# A minibinder against RimI: side chains at the interface

The starting design is a 68-residue minibinder that lays one helix across its target, ribosomal protein S18 acetylase RimI from Actinoplanes, and extends its C-terminal tail over the adjoining surface. Structures and binding effects alike are computed by a model rather than measured.

Target sequence: MYDLCSQVAADGPYRSRVIELLDGSDPELLATVTDLVNLVYRESERGLWQDGATRTSLAEVTTLARAGELAADLRDGRLAGVVRVQRMPDRVGEFGMLAADPARRGEGIGGGLIRWAEEHCRGRGDRTMRLELLVPRGWRLESKELLHAWYSRLGYRIERIGHLEEQYPQLAPLLAGPAEYRVYTRTL

Starting design: MIEFFTEEEIAAMTDYELARSAKEMRDALFSPRSGLSEAERARTKKQLAQINAQLIRNGGTGGMTNFP

Structure prediction before any mutation:
């Protein structure tokens, strides 16, 4: 009646997640990535941008995937999260465009993506991991405070702070108000 | 090593290439460890302005690759 060996031998529903680089060959997945990034960033950056600004586009996501810069957490073929990873000079890796499915809060998707990104960069010889965080000046955005606390717990420290308007002038017209960006680093 | 471009090269670069070059130039200018000479710094500042101007002309708002 009950077959314990059959349960142990059937490995199906307990598959671990797979985090892997996207190659840009699946346009439906790339569209899903684009929508997830825009959803997450619109919510986390509420009040920072003028109405109508988007974080990314399908064309950009496709370009990044084909450049080998996007990794996705896929669970049973469904997108759970994404991170951009790029290589900078002097053995510096950088991650950004981090987005996790908000319907899956508490599953550790964001942390898993960061750990994957750090291991990926370490494996190719990087000695430093970097991220940039956009923070409004003159008011508090809770999402950014939470991200600061989280990155600090992961061992990231602020290396420098810049004014967004001066260093990203193409973004300045889109801002709803003044902003700074922070460069965080961690030794790998 | 910073790679410099002609105006014609900048006009032909994709947004991805422009954003990448701009990021490297910003890192060189604002990192305490860059080691740039004054002449190299001045040249880098000038070219970063040219690249940012090109990103603006391209409409540099559609999900920017150099967005933090």
């Amino acid at each position: 009646m009950y077959d314990l060996c059959s349960q142990v031998a059937a490995d199906g529903p307990y598959r671990s997640r797979v985090i892997e680089l996207l190659d840009g060959s699946d346009p439906e997945l790339l569209a899903t990535v684009t929508d997830l990034v825009n959803l997450v960033y619109r919510e986390s950056e509420r009040g920072l941008w003028q109405d109508g600004a988007t974080r990314t586009s399908l064309a950009e996501v496709t370009t990044l995937a084909r450049a080998g810069e996007l990794a996705a957490d896929l669970r049973d073929g469904r997108l759970a999260g994404v991170v951009r990873v790029q290589r900078m000079p002097d053995r510096v890796g950088e991650f950004g465009m981090l987005a996790a499915d908000p319907a899956r809060r508490g599953e550790g998707i964001g942390g898993g993506l960061i750990r994957w990104a750090e291991e990926h960069c370490r494996g190719r010889g990087d000695r430093t991991m970097r991220l940039e965080l956009l923070v409004p000046r003159g008011w508090r955005l809770e999402s950014k405070e939470l991200l600061h606390a989280w990155y600090s717990r992961l061992g990231y420290r602020i290396e420098r702070i810049g004014h967004l308007e001066e260093q990203y002038p193409q973004l300045a017209p889109l801002l709803a108000g003044p902003a700074e960006y922070r460069v965080y680093t961690r030794t790998l | 090593m910073i790679e410099f471009f002609t105006e014609e090269e900048i006009a032909a670069m994709t947004d991805y290439e422009l954003a990448r070059s701009a990021k490297e130039m910003r890192d060189a200018l604002f990192s305490p460890r860059s080691g740039l000479s004054e002449a190299e710094r001045a040249r880098t500042k000038k070219q970063l302005a040219q690249i940012n101007a090109q990103l603006i002309r391209n409409g540099g708002t559609g999900g920017m690759t150099n967005f933090p």

On binder helix 2, Y16 rests against target T63, L64, A67 and E69, while R20, K23, E24 and D27 face the target's strands. Binder R26 and F30, along with I56 of helix 3, meet the target segment from Q167 to Q170. The tail, M64 to P68, combines backbone hydrogen bonds with packing against target residues such as W49, L134 and L171.

Each step makes one swap in the current lead, the best design up to that point, and is judged against it. Swaps always refer to binder positions.

## The base of the tail and the middle of helix 2

Step 1, G60->S, comes out far ahead of the starting design in the prediction. Neither residue keeps a steady contact with the target, so direct contacts do not explain the gain. The pose shifts, however: the backbone of binder G62 gains a hydrogen bond to target Q170, and binder T65 gains packing against target L64 and a side-chain hydrogen bond to target R84. Serine is less flexible than glycine and may favor this path for the tail. S60 is carried forward.

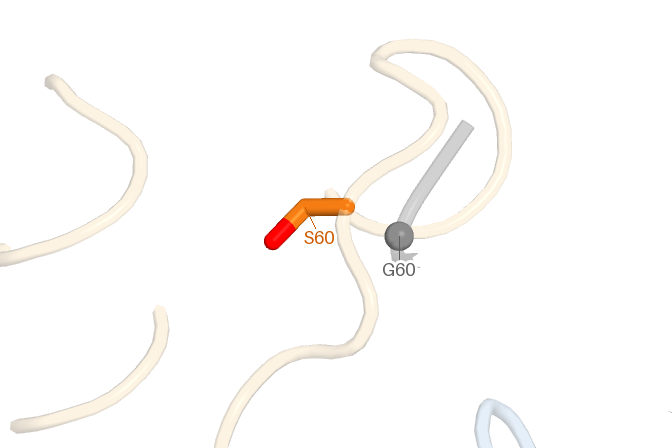
G60->S, with the old side chain gray and the new one orange; target residues, blue in the close-ups, are too distant to be drawn here. These views use one predicted model apiece and draw its polar contacts as dashes; the discussion ignores those that don't recur across predictions.

Step 2, K23->N, is predicted to destabilize the complex severely. The lysine lies against target M88 and forms salt bridges with target E94 and E132, despite the like charge of target R130 nearby. The model cannot place the variant reliably, so its contacts are unknown. A short, neutral asparagine presumably lacks both the reach and the charge that this acidic pair favors.

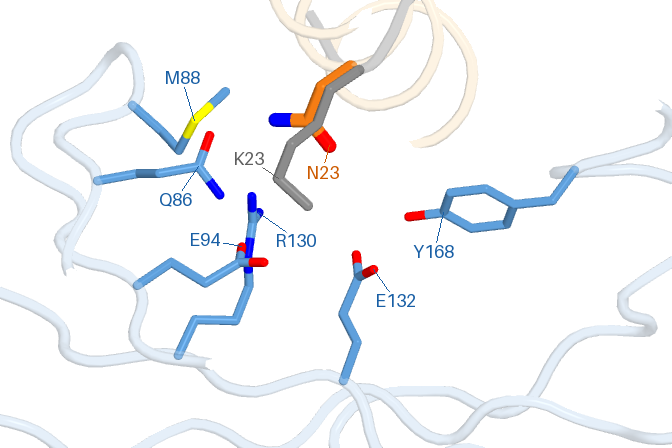
K23->N, with the variant laid onto the earlier pose among target Q86, M88, E94, R130, E132 and Y168.

With R26->K in step 3, the design is much less likely to bind, by the model. Arginine packs against target Q167 and Y168, hydrogen-bonding to Y168 and to the Q167 backbone. Lysine only grazes target Q86, E94 and Y168. The binder shifts, gaining contacts along target R87 to P89 but losing the packing of its Y16 against target T63, L64 and A67. Since the charge is conserved, arginine's length and broad hydrogen-bonding head are probably what matter.

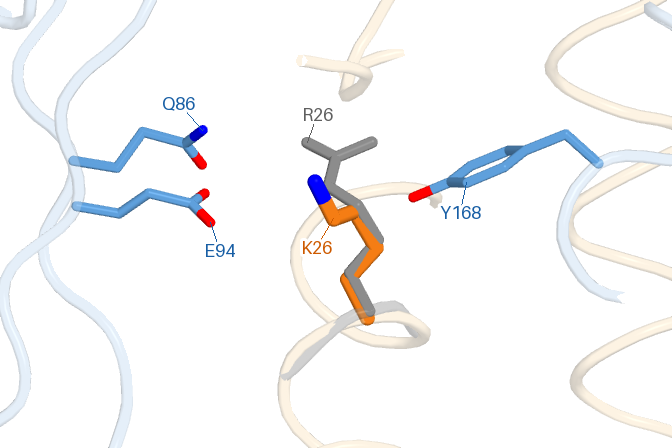
R26->K, with the old binder laid onto the new pose beside target Q86, E94 and Y168.

## The tail and the helix leading into it

Step 4 makes N66->A, which comes out behind in the prediction. In the current lead, the asparagine hydrogen-bonds to target R84, Q86 and Y168. Alanine's methyl group cannot do this, and in a shifted pose it merely brushes target Y41, E45, R55 and M97. New packing by binder M64 and P68 apparently fails to offset the loss of these bonds and of the one between binder G62 and target Q170.

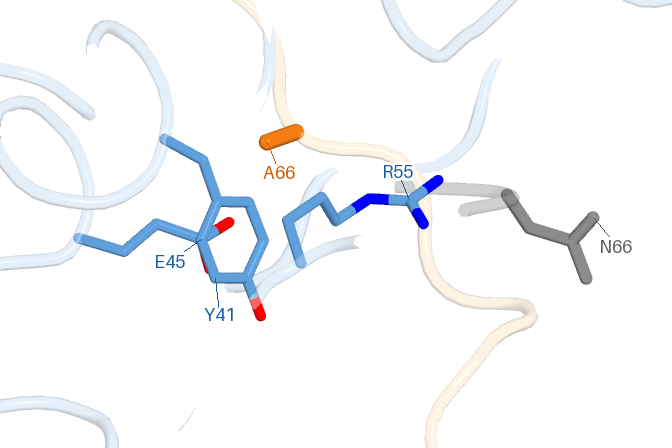
N66->A, with the old binder laid onto the new pose near target Y41, E45 and R55.

L55->V, in step 5, is predicted to destabilize the complex. On helix 3, valine packs against target Q170, which leucine hardly reaches, so the local contact does not account for the result. Elsewhere, binder G62 loses its bond to target Q170, and binder T65 loses its contacts with target L64 and R84. Beta-branched valine suits a helix less well than leucine and may disturb the way the tail leaves it.

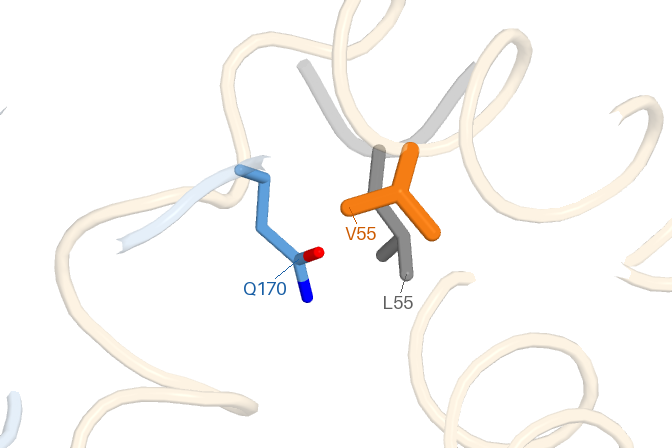
L55->V beside target Q170.

The swap in step 6, T61->F, makes binding less likely by the model. Threonine sits in the loop after helix 3, against target L174, and phenylalanine extends that contact to target L171. Although a ring suits these leucines chemically, the links from binder G62 to target Q170 and from binder T65 to target L64 and R84 disappear. The added bulk may come at the expense of the tail's seating.

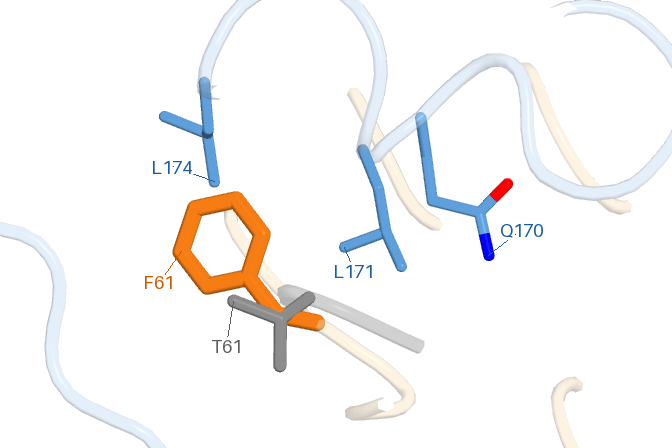
T61->F with target Q170, L171 and L174.

## The N-terminal end of helix 2

In step 7, Y16->K comes out far behind in the prediction. Tyrosine spreads over target T63, L64, A67 and E69 and hydrogen-bonds to E69. Lysine could in principle pair with that glutamate, but the model finds no dependable arrangement for the variant. The patch appears to need a broad packing surface, which a slender charged chain does not supply.

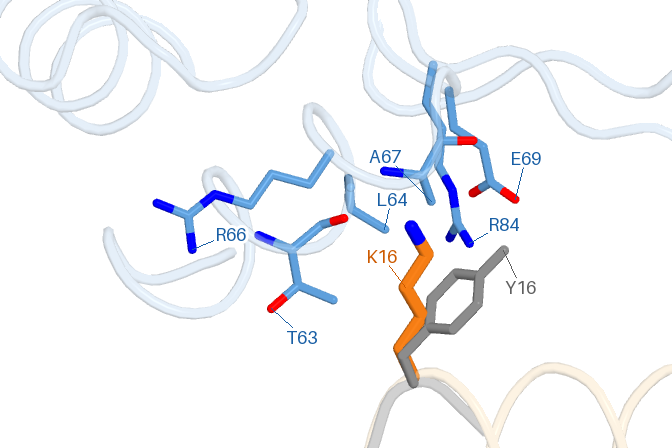
Y16->K, with the variant laid onto the earlier pose by target T63, L64, R66, A67, E69 and R84.

## Polar and nonpolar contacts along the tail

Step 8, N66->T, leaves the prediction essentially unchanged. Asparagine's hydrogen bonds to target R84, Q86 and Y168 give way to threonine's bonds to target Q86 and E94. Taken with the alanine result, this suggests that a small, neutral hydrogen-bonding side chain serves here, with some freedom in its partners. The current lead keeps N66.

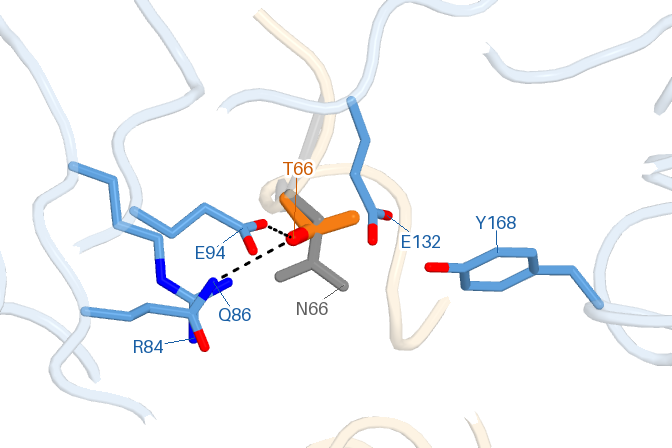
N66->T among target R84, Q86, E94, E132 and Y168.

After T61->S in step 9, the design is less likely to bind, by the model. Serine keeps the hydroxyl but lacks threonine's methyl group, and packing against target L174 fades to glancing contact with L171 and L174. Binder G62 loses its bond to target Q170, while binder M64 loses its packing against target W49 and its backbone bond to target R55. With both a larger and a smaller residue behind, threonine seems close to the size this site accommodates.

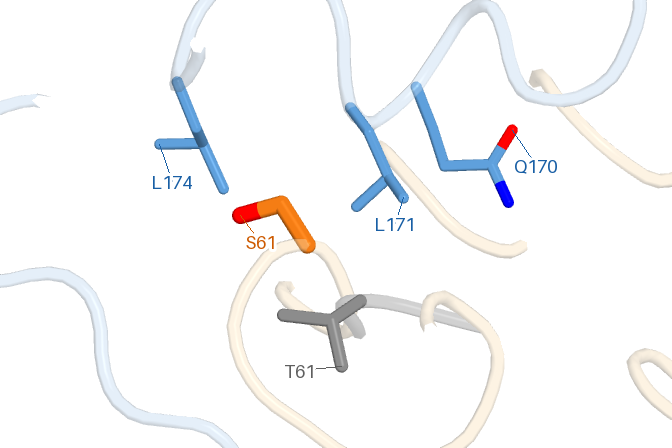
T61->S with target Q170, L171 and L174.

Step 10 introduces F67->D, and the predicted destabilization is large. In the current lead, the ring nestles among target E132, L134, L164, Y168, L171 and Y181, and its backbone bonds to target R55. Aspartate exchanges all this for packing and a backbone bond with target Y41, and binder G62 and T65 lose contacts too. A carboxylate is probably a poor match for a largely hydrophobic pocket that already includes an acid.

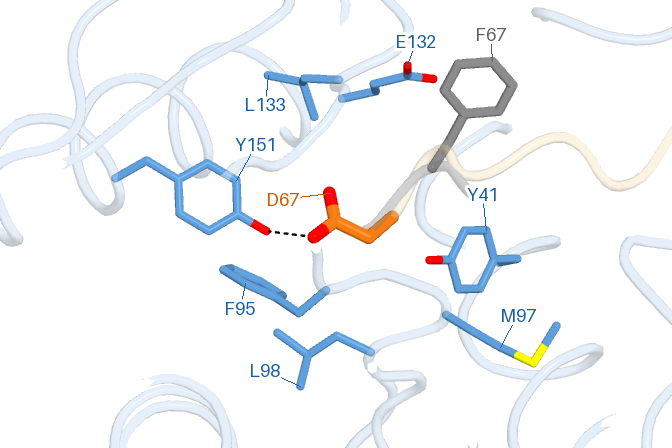
F67->D with target Y41, F95, M97, L98, E132, L133 and Y151.

M64->A, the swap in step 11, falls behind in the prediction. Methionine lies against target W49, R55 and L171, with a backbone bond to R55. In the shifted pose, alanine instead touches target E60 and bonds through its backbone to target E60 and R84. Binder R33 gains a salt bridge with target E159, but binder T65 loses its bond to target R84 and its packing against target M97. The long nonpolar side chain likely helps hold the tail in register.

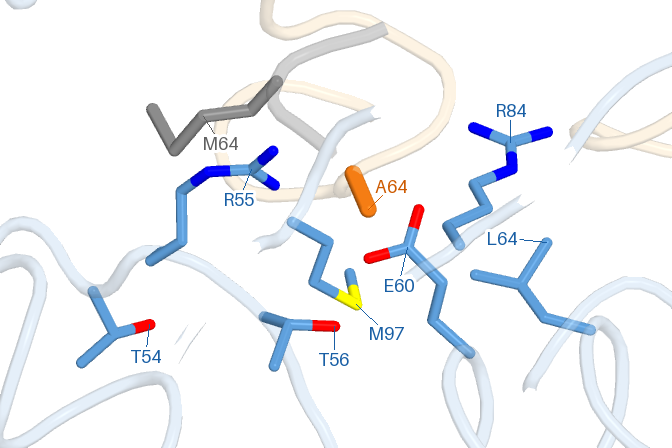
M64->A with target T54, R55, T56, E60, L64, R84 and M97.

In step 12, F67->S is predicted to destabilize the complex. Serine hydrogen-bonds to target K144 and the target L134 backbone, and its own backbone bonds to target Y41, but the ring's packing is gone. These polar contacts appear unable to substitute for a filled pocket. The setback is smaller than with aspartate, perhaps because serine brings no negative charge.

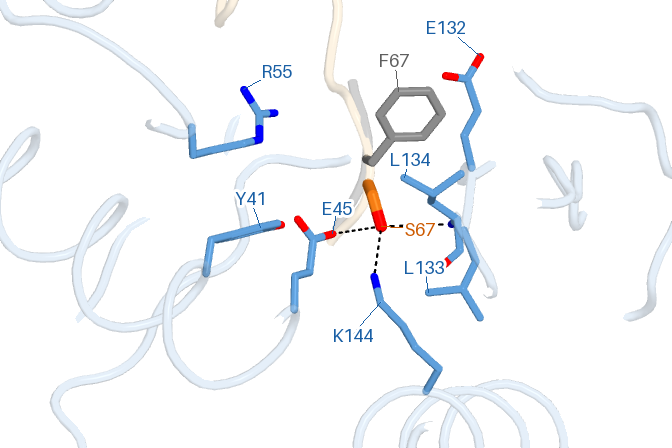
F67->S with target Y41, E45, R55, E132, L133, L134 and K144.

Step 13, T65->E, gives a design that the model finds less likely to bind. Threonine packs against target L64 and M97, hydrogen-bonds to target R84, and pairs backbone to backbone with M97. Glutamate ends up against the like charge of target E60 instead of pairing with R84, and binder P68 loses its packing against target G96 and L131. Repulsion and the loss of a compact fit may both contribute.

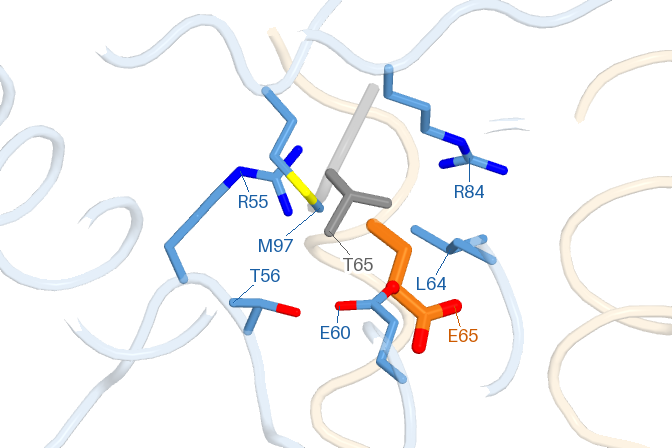
T65->E with target R55, T56, E60, L64, R84 and M97.

## Packing surfaces of helices 2 and 3

In step 14, E24->I comes out ahead in the prediction. Glutamate at this helix 2 position touches only target P89, whereas isoleucine covers both M88 and P89. A hydrocarbon side chain plausibly suits this nonpolar patch better than a carboxylate, which prefers to stay in water. I24 joins S60 in the current lead.

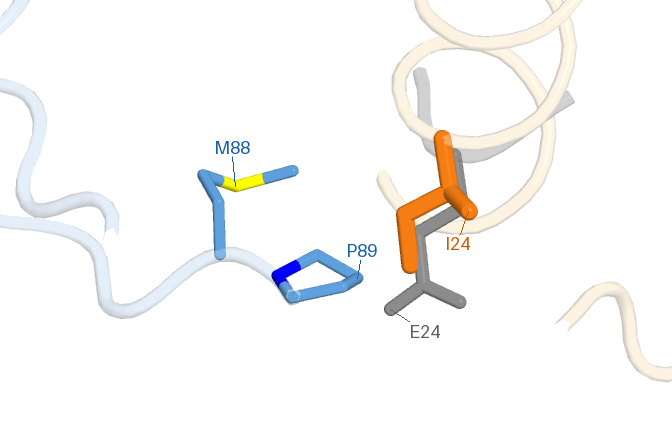
E24->I beside target M88 and P89.

Step 15 makes N52->Y, and binding becomes far less likely by the model. Asparagine on helix 3 rests against target P169. Tyrosine keeps that contact, adds target Q170, and hydrogen-bonds to the target Q167 backbone. Meanwhile, binder L55 and G62 lose their contacts with target Q170, and binder M64 comes away from target W49. The large ring seems to win its own contacts by displacing more useful ones.

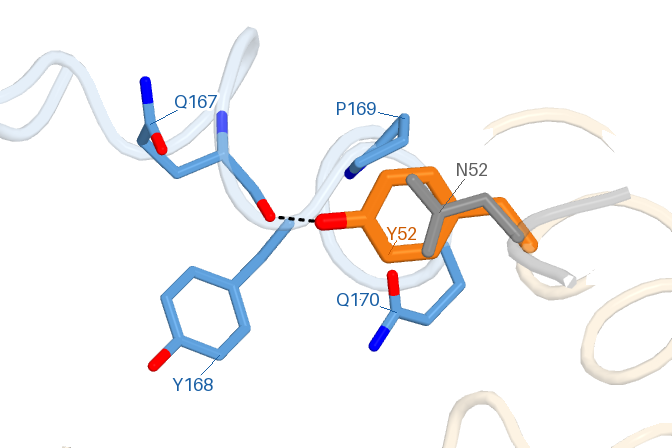
N52->Y with target Q167, Y168, P169 and Q170.

## Around the target strand from R84 to M88

N66->D, in step 16, is predicted to destabilize the complex. Aspartate has nearly the shape of asparagine, yet the hydrogen bonds to target R84, Q86 and Y168 are replaced by faint contacts with target Y41, R55, E94, G96, M97 and E132. Its side chain cannot donate a hydrogen bond, and its charge may be unwelcome near the glutamates. This agrees with the preference for a neutral polar residue suggested by alanine and threonine.

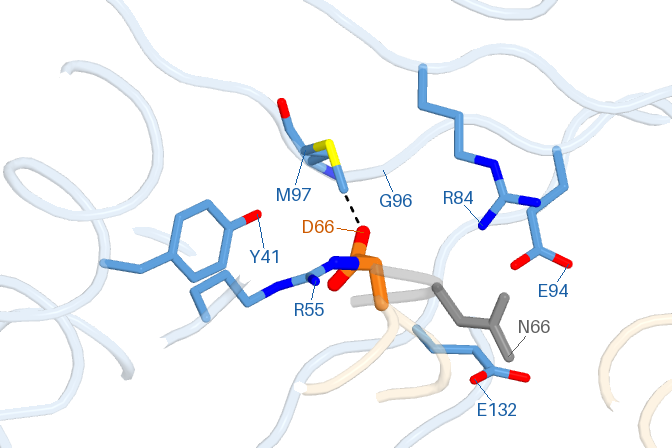
N66->D with target Y41, R55, R84, E94, G96, M97 and E132.

Step 17, R20->S, comes out behind in the prediction. Arginine reaches from helix 2 to hydrogen-bond with the backbone of target R87, while serine makes no lasting contact. Binder S31 gains a hydrogen bond to target E159, but binder L55 loses its packing against target Q170. Serine is probably too short to span the gap to the strand.

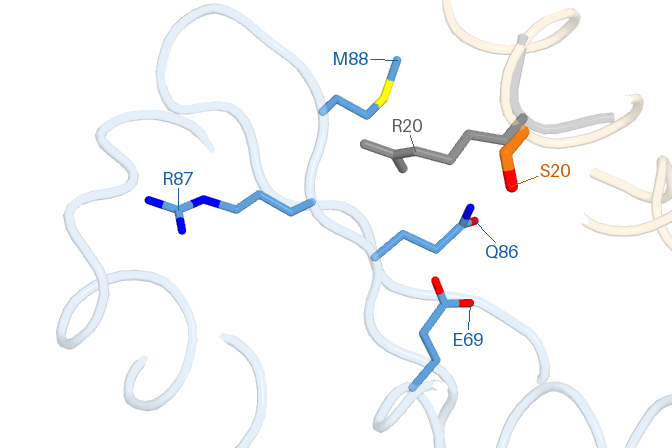
R20->S with target E69, Q86, R87 and M88.

In step 18, R20->K is predicted to stabilize the complex. Lysine gives up the bond to the target R87 backbone, but forms a salt bridge with target E69, hydrogen-bonds to target Q86, and packs against Q86 and M88. These gains apparently outweigh the like charge of target R84 nearby. Lysine retains the reach that serine lacks, and its compact tip may fit here better than arginine's. K20 is carried forward.

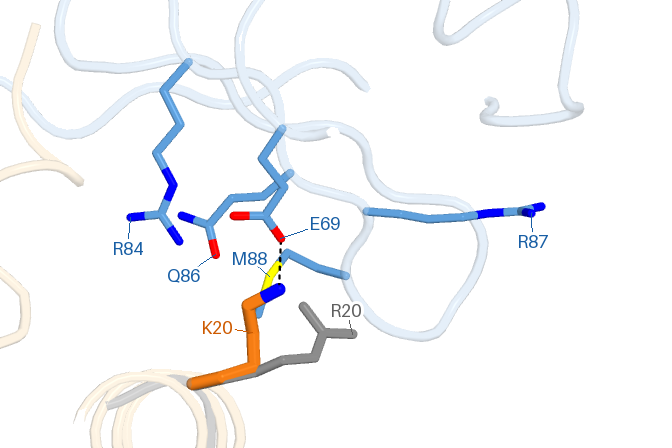
R20->K with target E69, R84, Q86, R87 and M88.

## The interface as a whole

The best design of the series combines G60->S, E24->I and R20->K. It comes out far ahead of the start in the prediction, and the model is confident of its interface.

Final design: MIEFFTEEEIAAMTDYELAKSAKIMRDALFSPRSGLSEAERARTKKQLAQINAQLIRNGSTGGMTNFP

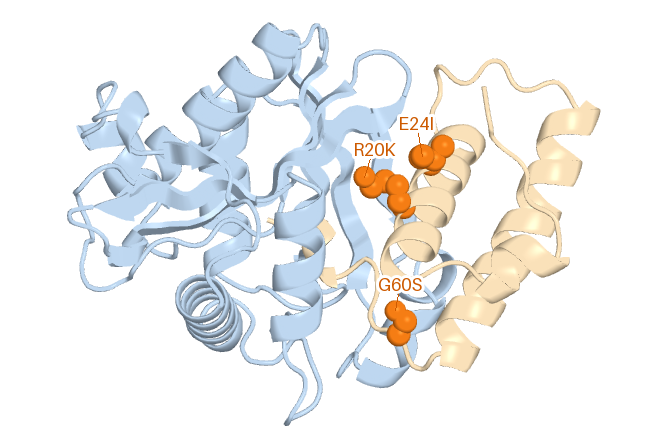
The final complex, with the target pale blue, the binder pale orange, and side chains that differ from the start as orange spheres.

On binder helix 2, the predictions favor a tyrosine at position 16 to cover the target patch from T63 to E69, and a nonpolar residue at 24 against target M88 and P89. They also favor long basic side chains matched to each site: lysine at 20 for target E69 and Q86, lysine at 23 for target E94 and E132, and arginine at 26 for target Q167 and Y168. Lysine and arginine are not interchangeable, since the same swap helps at 20 and does great harm at 26. Binder D27 and F30 also contact the target but are not varied in these steps.

In the binder's tail, the predictions favor serine over glycine at 60, compact threonines at 61 and 65, a long nonpolar side chain at 64, a neutral hydrogen-bonding residue such as asparagine or threonine at 66, and an aromatic ring at 67 for the pocket around target L134, L164 and Y181.

The predictions disfavor acids at binder positions 65 to 67, short side chains at 20, 23, 64 and 67, aromatic bulk at 52 and 61, and valine at 55. Several of these swaps add a local contact while the tail loses others, often the bond from binder G62 to target Q170. The favored designs improve the local match while keeping both helix 2 and the tail seated.